The target was a NIPSNAP domain-containing protein.

Target sequence: MIYEFRTYDIKPRTVDQFGENTKAKLAKRLEFSPLGGFWYTEMGPLNQVVHIWPYEDSNHRSEVRSKAVSGGDWPPDNNDIILNMESEIMLPAPFMRPLEPKNMGPIYEMRIYTYKPGDIPKVLDAWGAAIEIREEYSPLVGCWYSDIGGLNKFIHMWSYDSFEQRTSVRTETRAQGVWPPKGGVAPVKQENKILLPFDFSPLQ

Starting minibinder: MLKAYHGDFVVGTFEFDFNKEDILKAINLFVYDFYDLDEYYEEELKIIDLRLYEDGDDIIADFQTNNGDVFRLRFEEEDDE

Predicted starting complex, target first:
């Protein structure tokens, strides 16, 4: 299982138009492979959309995209809105569950950490020891490490009912010594995105 | 009491007075929590281009962090009822 993360910078004030244009073609695209999730940034880097596509492997991804694009069923008519596009292939952490349609939101938080080369296995070990207890407080949406694109990345996504819940969970898990994981290493760079789902996202 | 909003989301409630000095404290606490900062990260991440202005009875804070993120928070005075 691999996950393609697509991050687009879009013109200010075009999120709704982007969503409508995407929604117009999504039903046909889903005939080829499922969508993991589709969000826009509410806080952090502004005017971005983030969408995640699971595939069995790189051959599956190439086949699906070739068929969808050659048939004219994909991509959406967003060329006038998009300013920049990035794609990354991410591998699921050993403890991650597959993405499935679910009401986990409405607030999603994507943290993007970059580590020194060689540190990701230590991060995965530390997280694997702590994550089950941490999820008693709030759900892990997903957790990945880089394969292709931006390297040495560790991406983890959480969901919350509210910012008040986010604060309460973060305060309590630290006070109880549940989080952050013991034996971890410090990242050399970190980004945070608060994401809200489009109405067609399988994660709501 | 101070209550901070991003759009319609309540992003903080602070036992502070409704004045410029305490709003600046609340902004620092918001940024610290948003990026999960500890002593290592505080020296590298800074608030820049901070502007405070009135909108009716509320204070709007527009600011950036030096990593390029941009924020707008609305601060309302809450009664302690």

All structures and binding effects here were computed, not measured.

## Variant 1

The first edits to the binder, Phe9Pro/Val11Ala/Phe34Trp/Tyr41Phe, were strongly disfavored by the calculation. In the starting design, Phe9 and Val11 on strand 2 had rested against target Phe163, and Phe34 on helix 1 against target Met43, Gly44, Asn192 and Ile194. The variant could not be placed reliably. Proline may have disrupted the strand, but no edit was isolated.

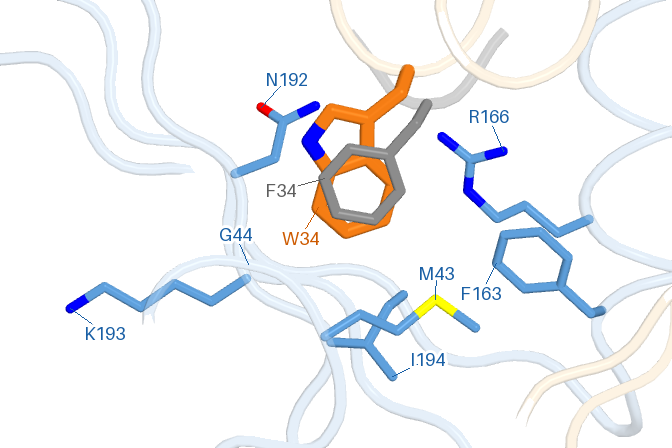
Phe34Trp near target Met43, Asn192 and Ile194, with the old side chain gray, the new one orange and the target blue. Each close-up shows one of several predicted models, with close polar atoms joined by dashes; a bond that most other predictions lack is treated as absent in the text.

## Variant 2

The calculation also came down heavily against Phe34Leu/Tyr41His/Asp69Ser. Leu34 still reached target Ile194 but no longer covered Met43 or Gly44, a plausible cost of losing the ring. The binder's His41 remained peripheral, and Ser69 kept the contact with target Gly44.

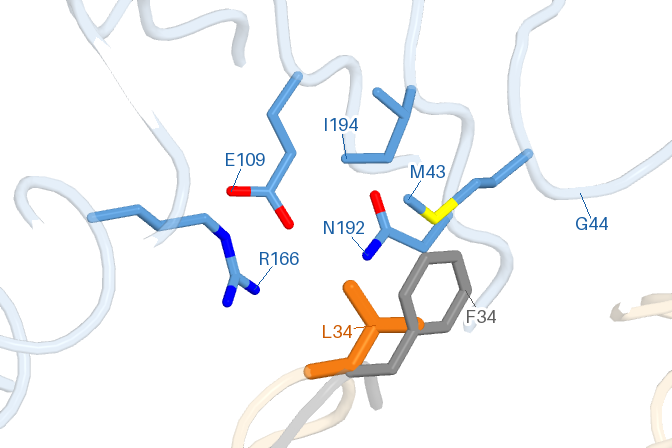
Phe34Leu beside target Met43, Gly44 and Ile194.

## Variant 3

Phe9Trp/Phe34Arg/Tyr35Phe/Val70Ala was sharply disfavored. Arg34 put a charge into a largely nonpolar site and lost target Gly44 and Ile194. Phe35 gave up a backbone hydrogen bond to target Gln190, Trp9 traded target Glu42 for Pro106, and the binder's Phe71 left target Met43. Any of these could have contributed.

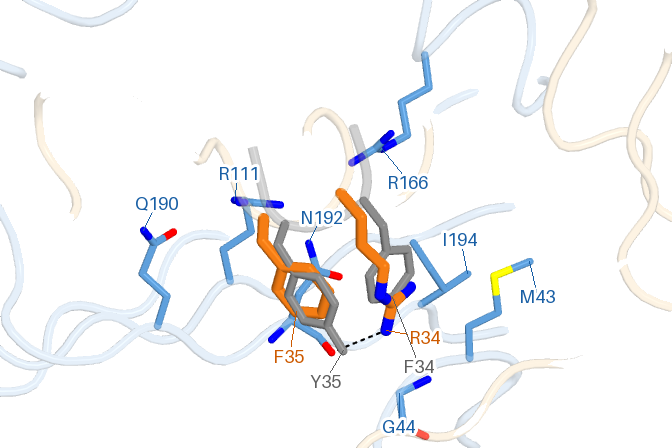
Phe34Arg/Tyr35Phe with target Met43, Gln190, Asn192 and Ile194.

## Variant 4

Val10Ala made little difference to the calculation. The valine, on strand 2, had leaned on target Glu164, which alanine only grazed. That contact seemed dispensable, although a new one between binder Tyr41 and target Lys189 may have compensated.

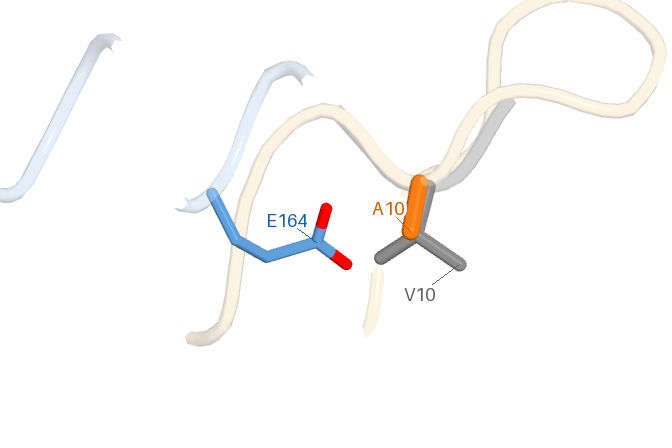
Val10Ala beside target Glu164.

## Variant 5

The calculation favored Glu44Asp, which became the incumbent. Neither acid at this loop position made lasting contact with the target, and the binder's Asp33 even lost a backbone hydrogen bond to target Arg166. The contacts did not explain the gain.

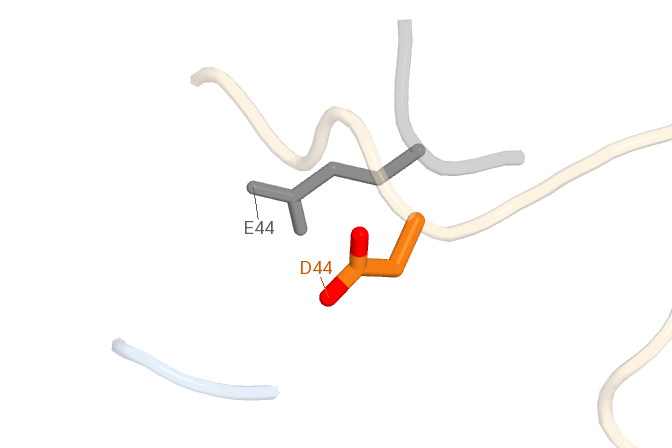
Glu44Asp, with no target residue close enough to draw.

## Variant 6

Val10Tyr/Asp33His/Tyr40His was heavily disfavored, and its position on the target was uncertain. In the incumbent, Asp33 on helix 1 had formed salt bridges with target Arg166 and Arg170, while the loop residue Tyr40 lay along target Val185, Ala186, Pro187 and Gln190. Histidine would supply neither the acid's charge nor as broad a ring.

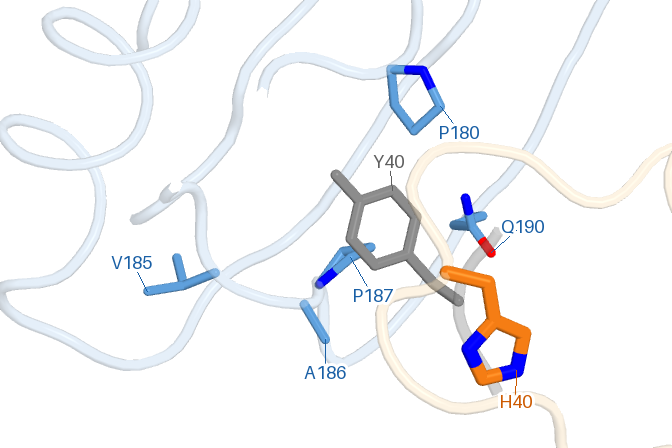
Tyr40His near target Val185, Ala186, Pro187 and Gln190.

## Variant 7

With Val11Leu/Phe30His/Asp33Thr, the calculation again strongly preferred the incumbent. Leu11 and His30 preserved their contacts with target Phe163 and Met43, respectively. Neutral Thr33, however, lost the salt bridges, and the binder's Asp36 lost hydrogen bonds to target Tyr113 and Gln190. The missing charge was a likely contributor.

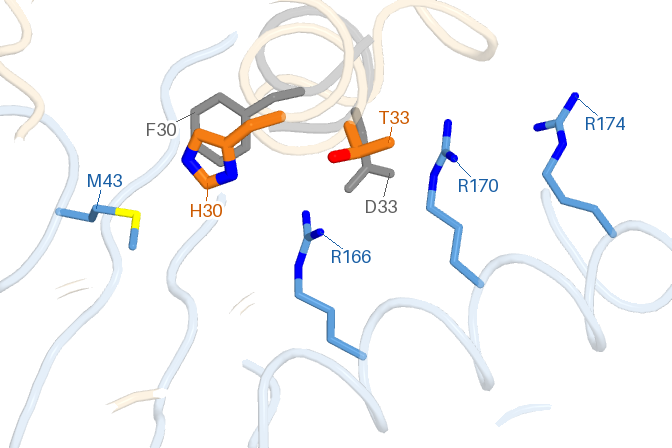
Asp33Thr/Phe30His with target Met43, Arg166 and Arg170.

## Variant 8

Asp33Leu/Glu39Met/Glu42Gln/Phe71Ser was disfavored by a wide margin. Leu33 touched target Thr167 but could not pair with the arginines. Met39 let go of target Pro180, and Ser71, on strand 5, lost target Met43. Charge pairing and nonpolar contact were removed together, so their costs could not be separated.

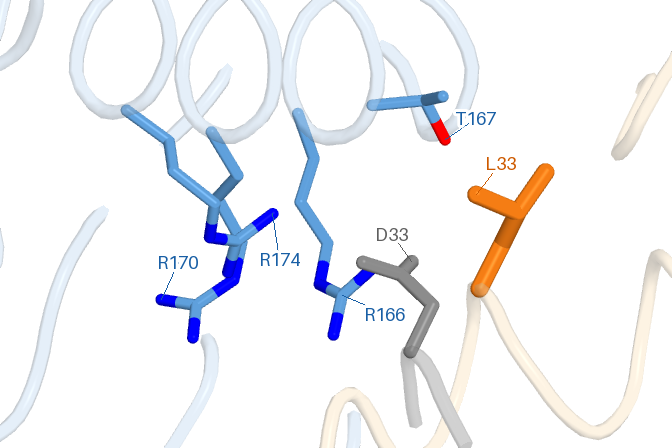
Asp33Leu among target Arg166, Thr167 and Arg170.

## Variant 9

The calculation strongly disfavored Phe34His/Tyr35Ala/Asp36Glu/Tyr40Pro and found no dependable arrangement of the complex. The edits replaced the binder's aromatic contacts at positions 34 and 40. They also lengthened Asp36, which had bonded to target Tyr113 and Arg170. So much change around the end of helix 1 may have unsettled the fit.

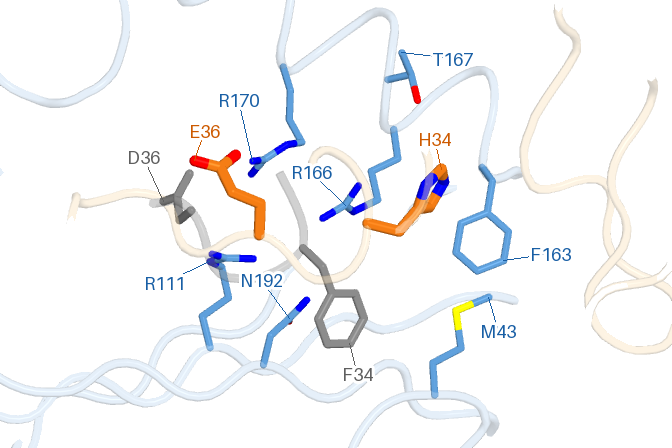
Phe34His/Asp36Glu near target Met43, Arg111, Arg170 and Asn192.

## Variant 10

His6Leu/Val10Ile/Phe34Tyr/Glu78Asp was also markedly disfavored, leaving no trustworthy model of the complex. His6, on strand 1, had hydrogen-bonded to both the side chain and backbone of target Glu42. A leucine side chain could do neither, though the hydroxyl added at binder position 34 was another suspect.

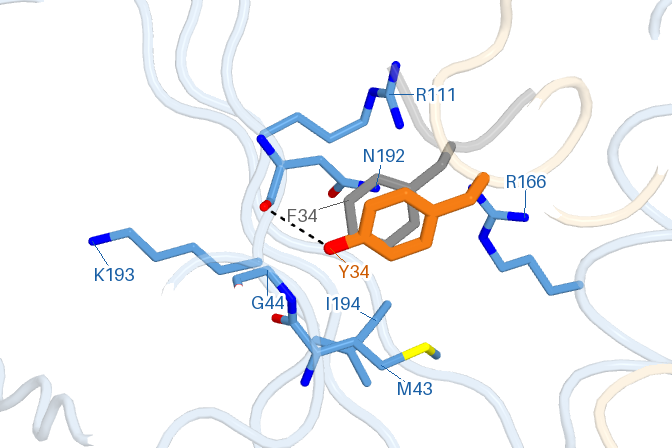
Phe34Tyr near target Met43, Gly44, Asn192 and Ile194.

## Variant 11

The calculation was essentially indifferent to Asp36Gly, so the incumbent stayed. Glycine surrendered the salt bridge to target Arg170 and the hydrogen bonds to Tyr113 and Gln190. Other contacts shifted, with binder Asp33 gaining bonds to target Arg166 and Thr167. Well connected as it looked, Asp36 appeared replaceable.

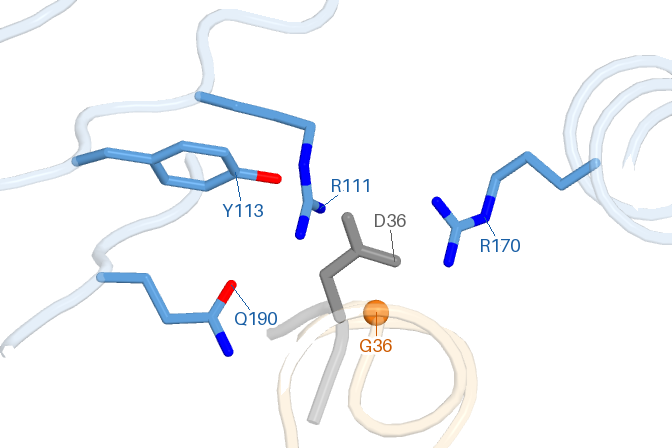
Asp36Gly with target Arg111, Tyr113, Arg170 and Gln190.

## Variant 12

Phe9Tyr/Glu15Asp/Phe16Leu/Glu42Asn was favored by the calculation, and all four edits were carried forward. Tyr9 kept an aromatic ring against target Glu42, Ile107 and Phe163, though it lost Leu196. The binder's Asn42 only brushed the target, and loop positions 15 and 16 stayed clear of it. The contacts offered no obvious source for the improvement.

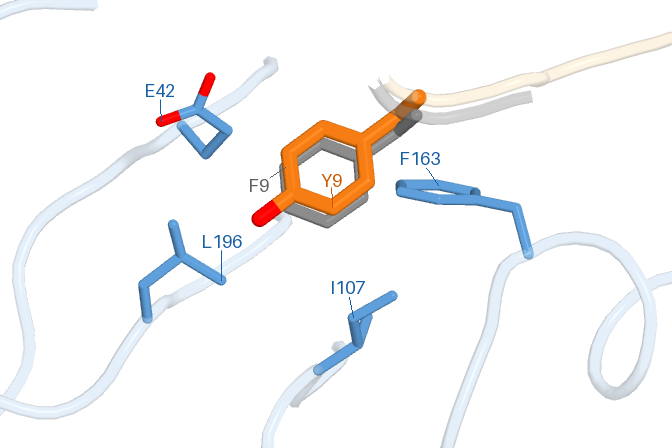
Phe9Tyr with target Glu42, Ile107, Phe163 and Leu196.

## Variant 13

Asp33Glu/Phe34Trp/Asp36Phe was strongly disfavored against the new incumbent. Glu33 retained its salt bridges but lost its backbone hydrogen bonds, while Trp34 kept the old ring's contacts. Phe36 gave up salt bridges to target Arg111 and Arg170, and binder Glu39 lost its own to target Arg174. Three larger side chains may have crowded this stretch.

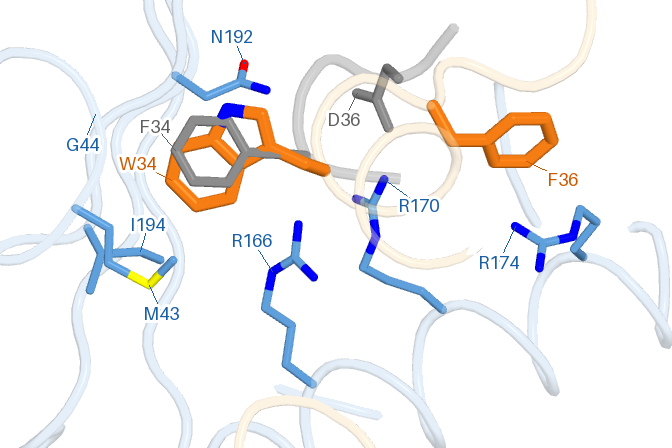
Phe34Trp/Asp36Phe with target Met43, Arg170, Arg174 and Asn192.

## Variant 14

The calculation favored Ile27Val/Asn28Thr/Asp36Gly, making it the incumbent. Positions 27 and 28, on helix 1, made no sustained target contact. Gly36 exchanged the acid's interactions for a backbone hydrogen bond to target Gln190. Further along the loop, Glu39 paired with target Arg170, Tyr40 reached target Pro180, and Asn42 bonded to the backbone of target Val188. Glycine may have let the loop settle, but it had been neutral alone in an earlier background, so the credit stayed with the set.

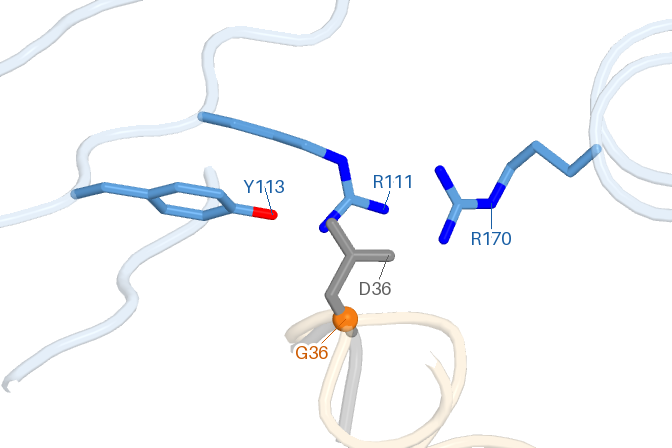
Asp36Gly beside target Arg111, Tyr113 and Arg170.

## Variant 15

On its own, Phe34Tyr was disfavored. The tyrosine made new hydrogen bonds to the backbone of target Met43, Gly44 and Asn192. However, its own backbone switched from target Arg111 to Arg166, and binder Gly36 lost target Gln190. Accommodating the hydroxyl perhaps cost more than the new bonds returned.

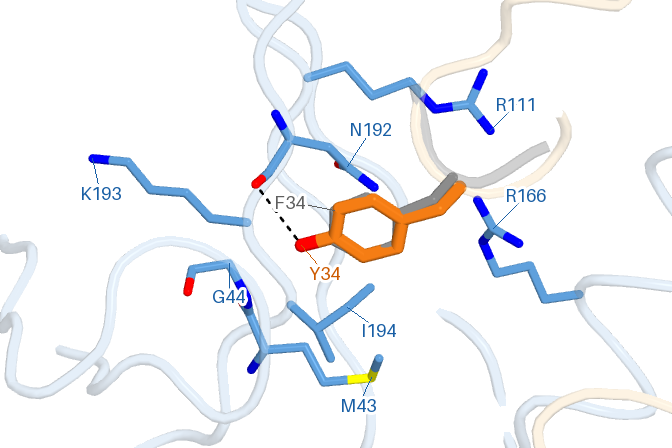
Phe34Tyr among target Met43, Gly44, Arg111 and Asn192.

## Variant 16

Gln64Glu left the calculation about where it was and was not kept. This strand 4 position made no persistent target contact with either side chain, consistent with the added charge mattering little.

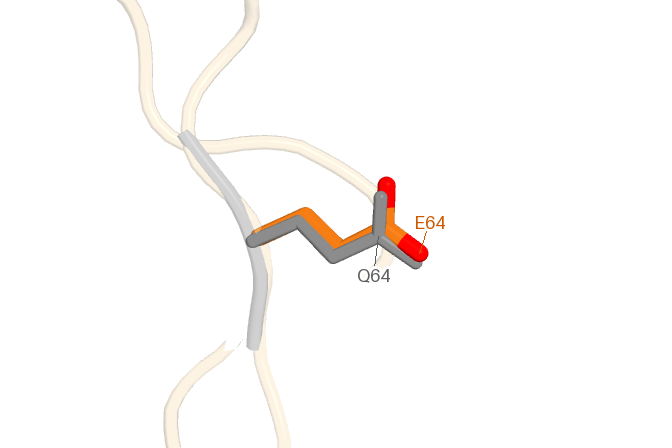
Gln64Glu, with no target residue near enough to show.

## What the target wanted

Variant 14 was the best overall, strongly favored over the start and with a confidently predicted interface. It carried Phe9Tyr/Glu15Asp/Phe16Leu/Ile27Val/Asn28Thr/Asp36Gly/Glu42Asn/Glu44Asp.

Final minibinder: MLKAYHGDYVVGTFDLDFNKEDILKAVTLFVYDFYGLDEYYNEDLKIIDLRLYEDGDDIIADFQTNNGDVFRLRFEEEDDE

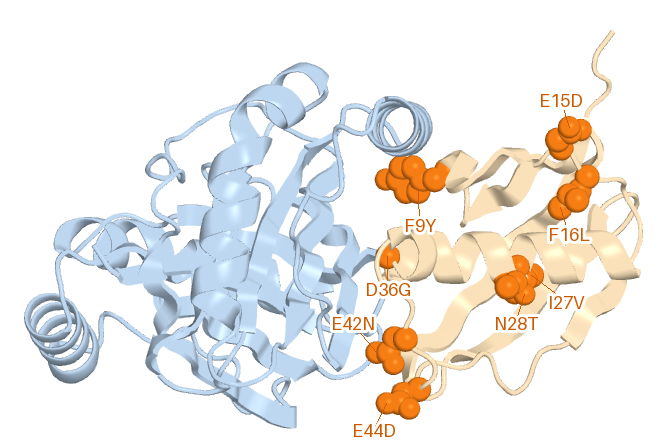
The final complex, with the target pale blue, the binder pale orange and the changed side chains as orange spheres.

The predictions favored phenylalanine at binder position 34, against target Met43, Gly44, Asn192 and Ile194. Every variant replacing it fell behind, although only tyrosine was tested alone. They also favored keeping Asp33 opposite target Arg166 and Arg170, on the evidence of combined edits.

Around that pair, the preferred design held His6 as a hydrogen-bonding partner for target Glu42, an aromatic ring at position 9 and Val11 against target Phe163, and Phe30 and Phe71 against target Met43. In the loop, acidic Asp38 and Glu39 met target Arg174 and Arg170, while Tyr40 covered target Pro180, Ala186 and Pro187. Position 36 accepted aspartate or glycine, and position 10 tolerated alanine.

The changes to avoid, by these predictions, were combinations that removed the charge at binder position 33, stripped aromatic contacts or added bulk at the end of helix 1, as well as a hydroxyl on the ring at position 34.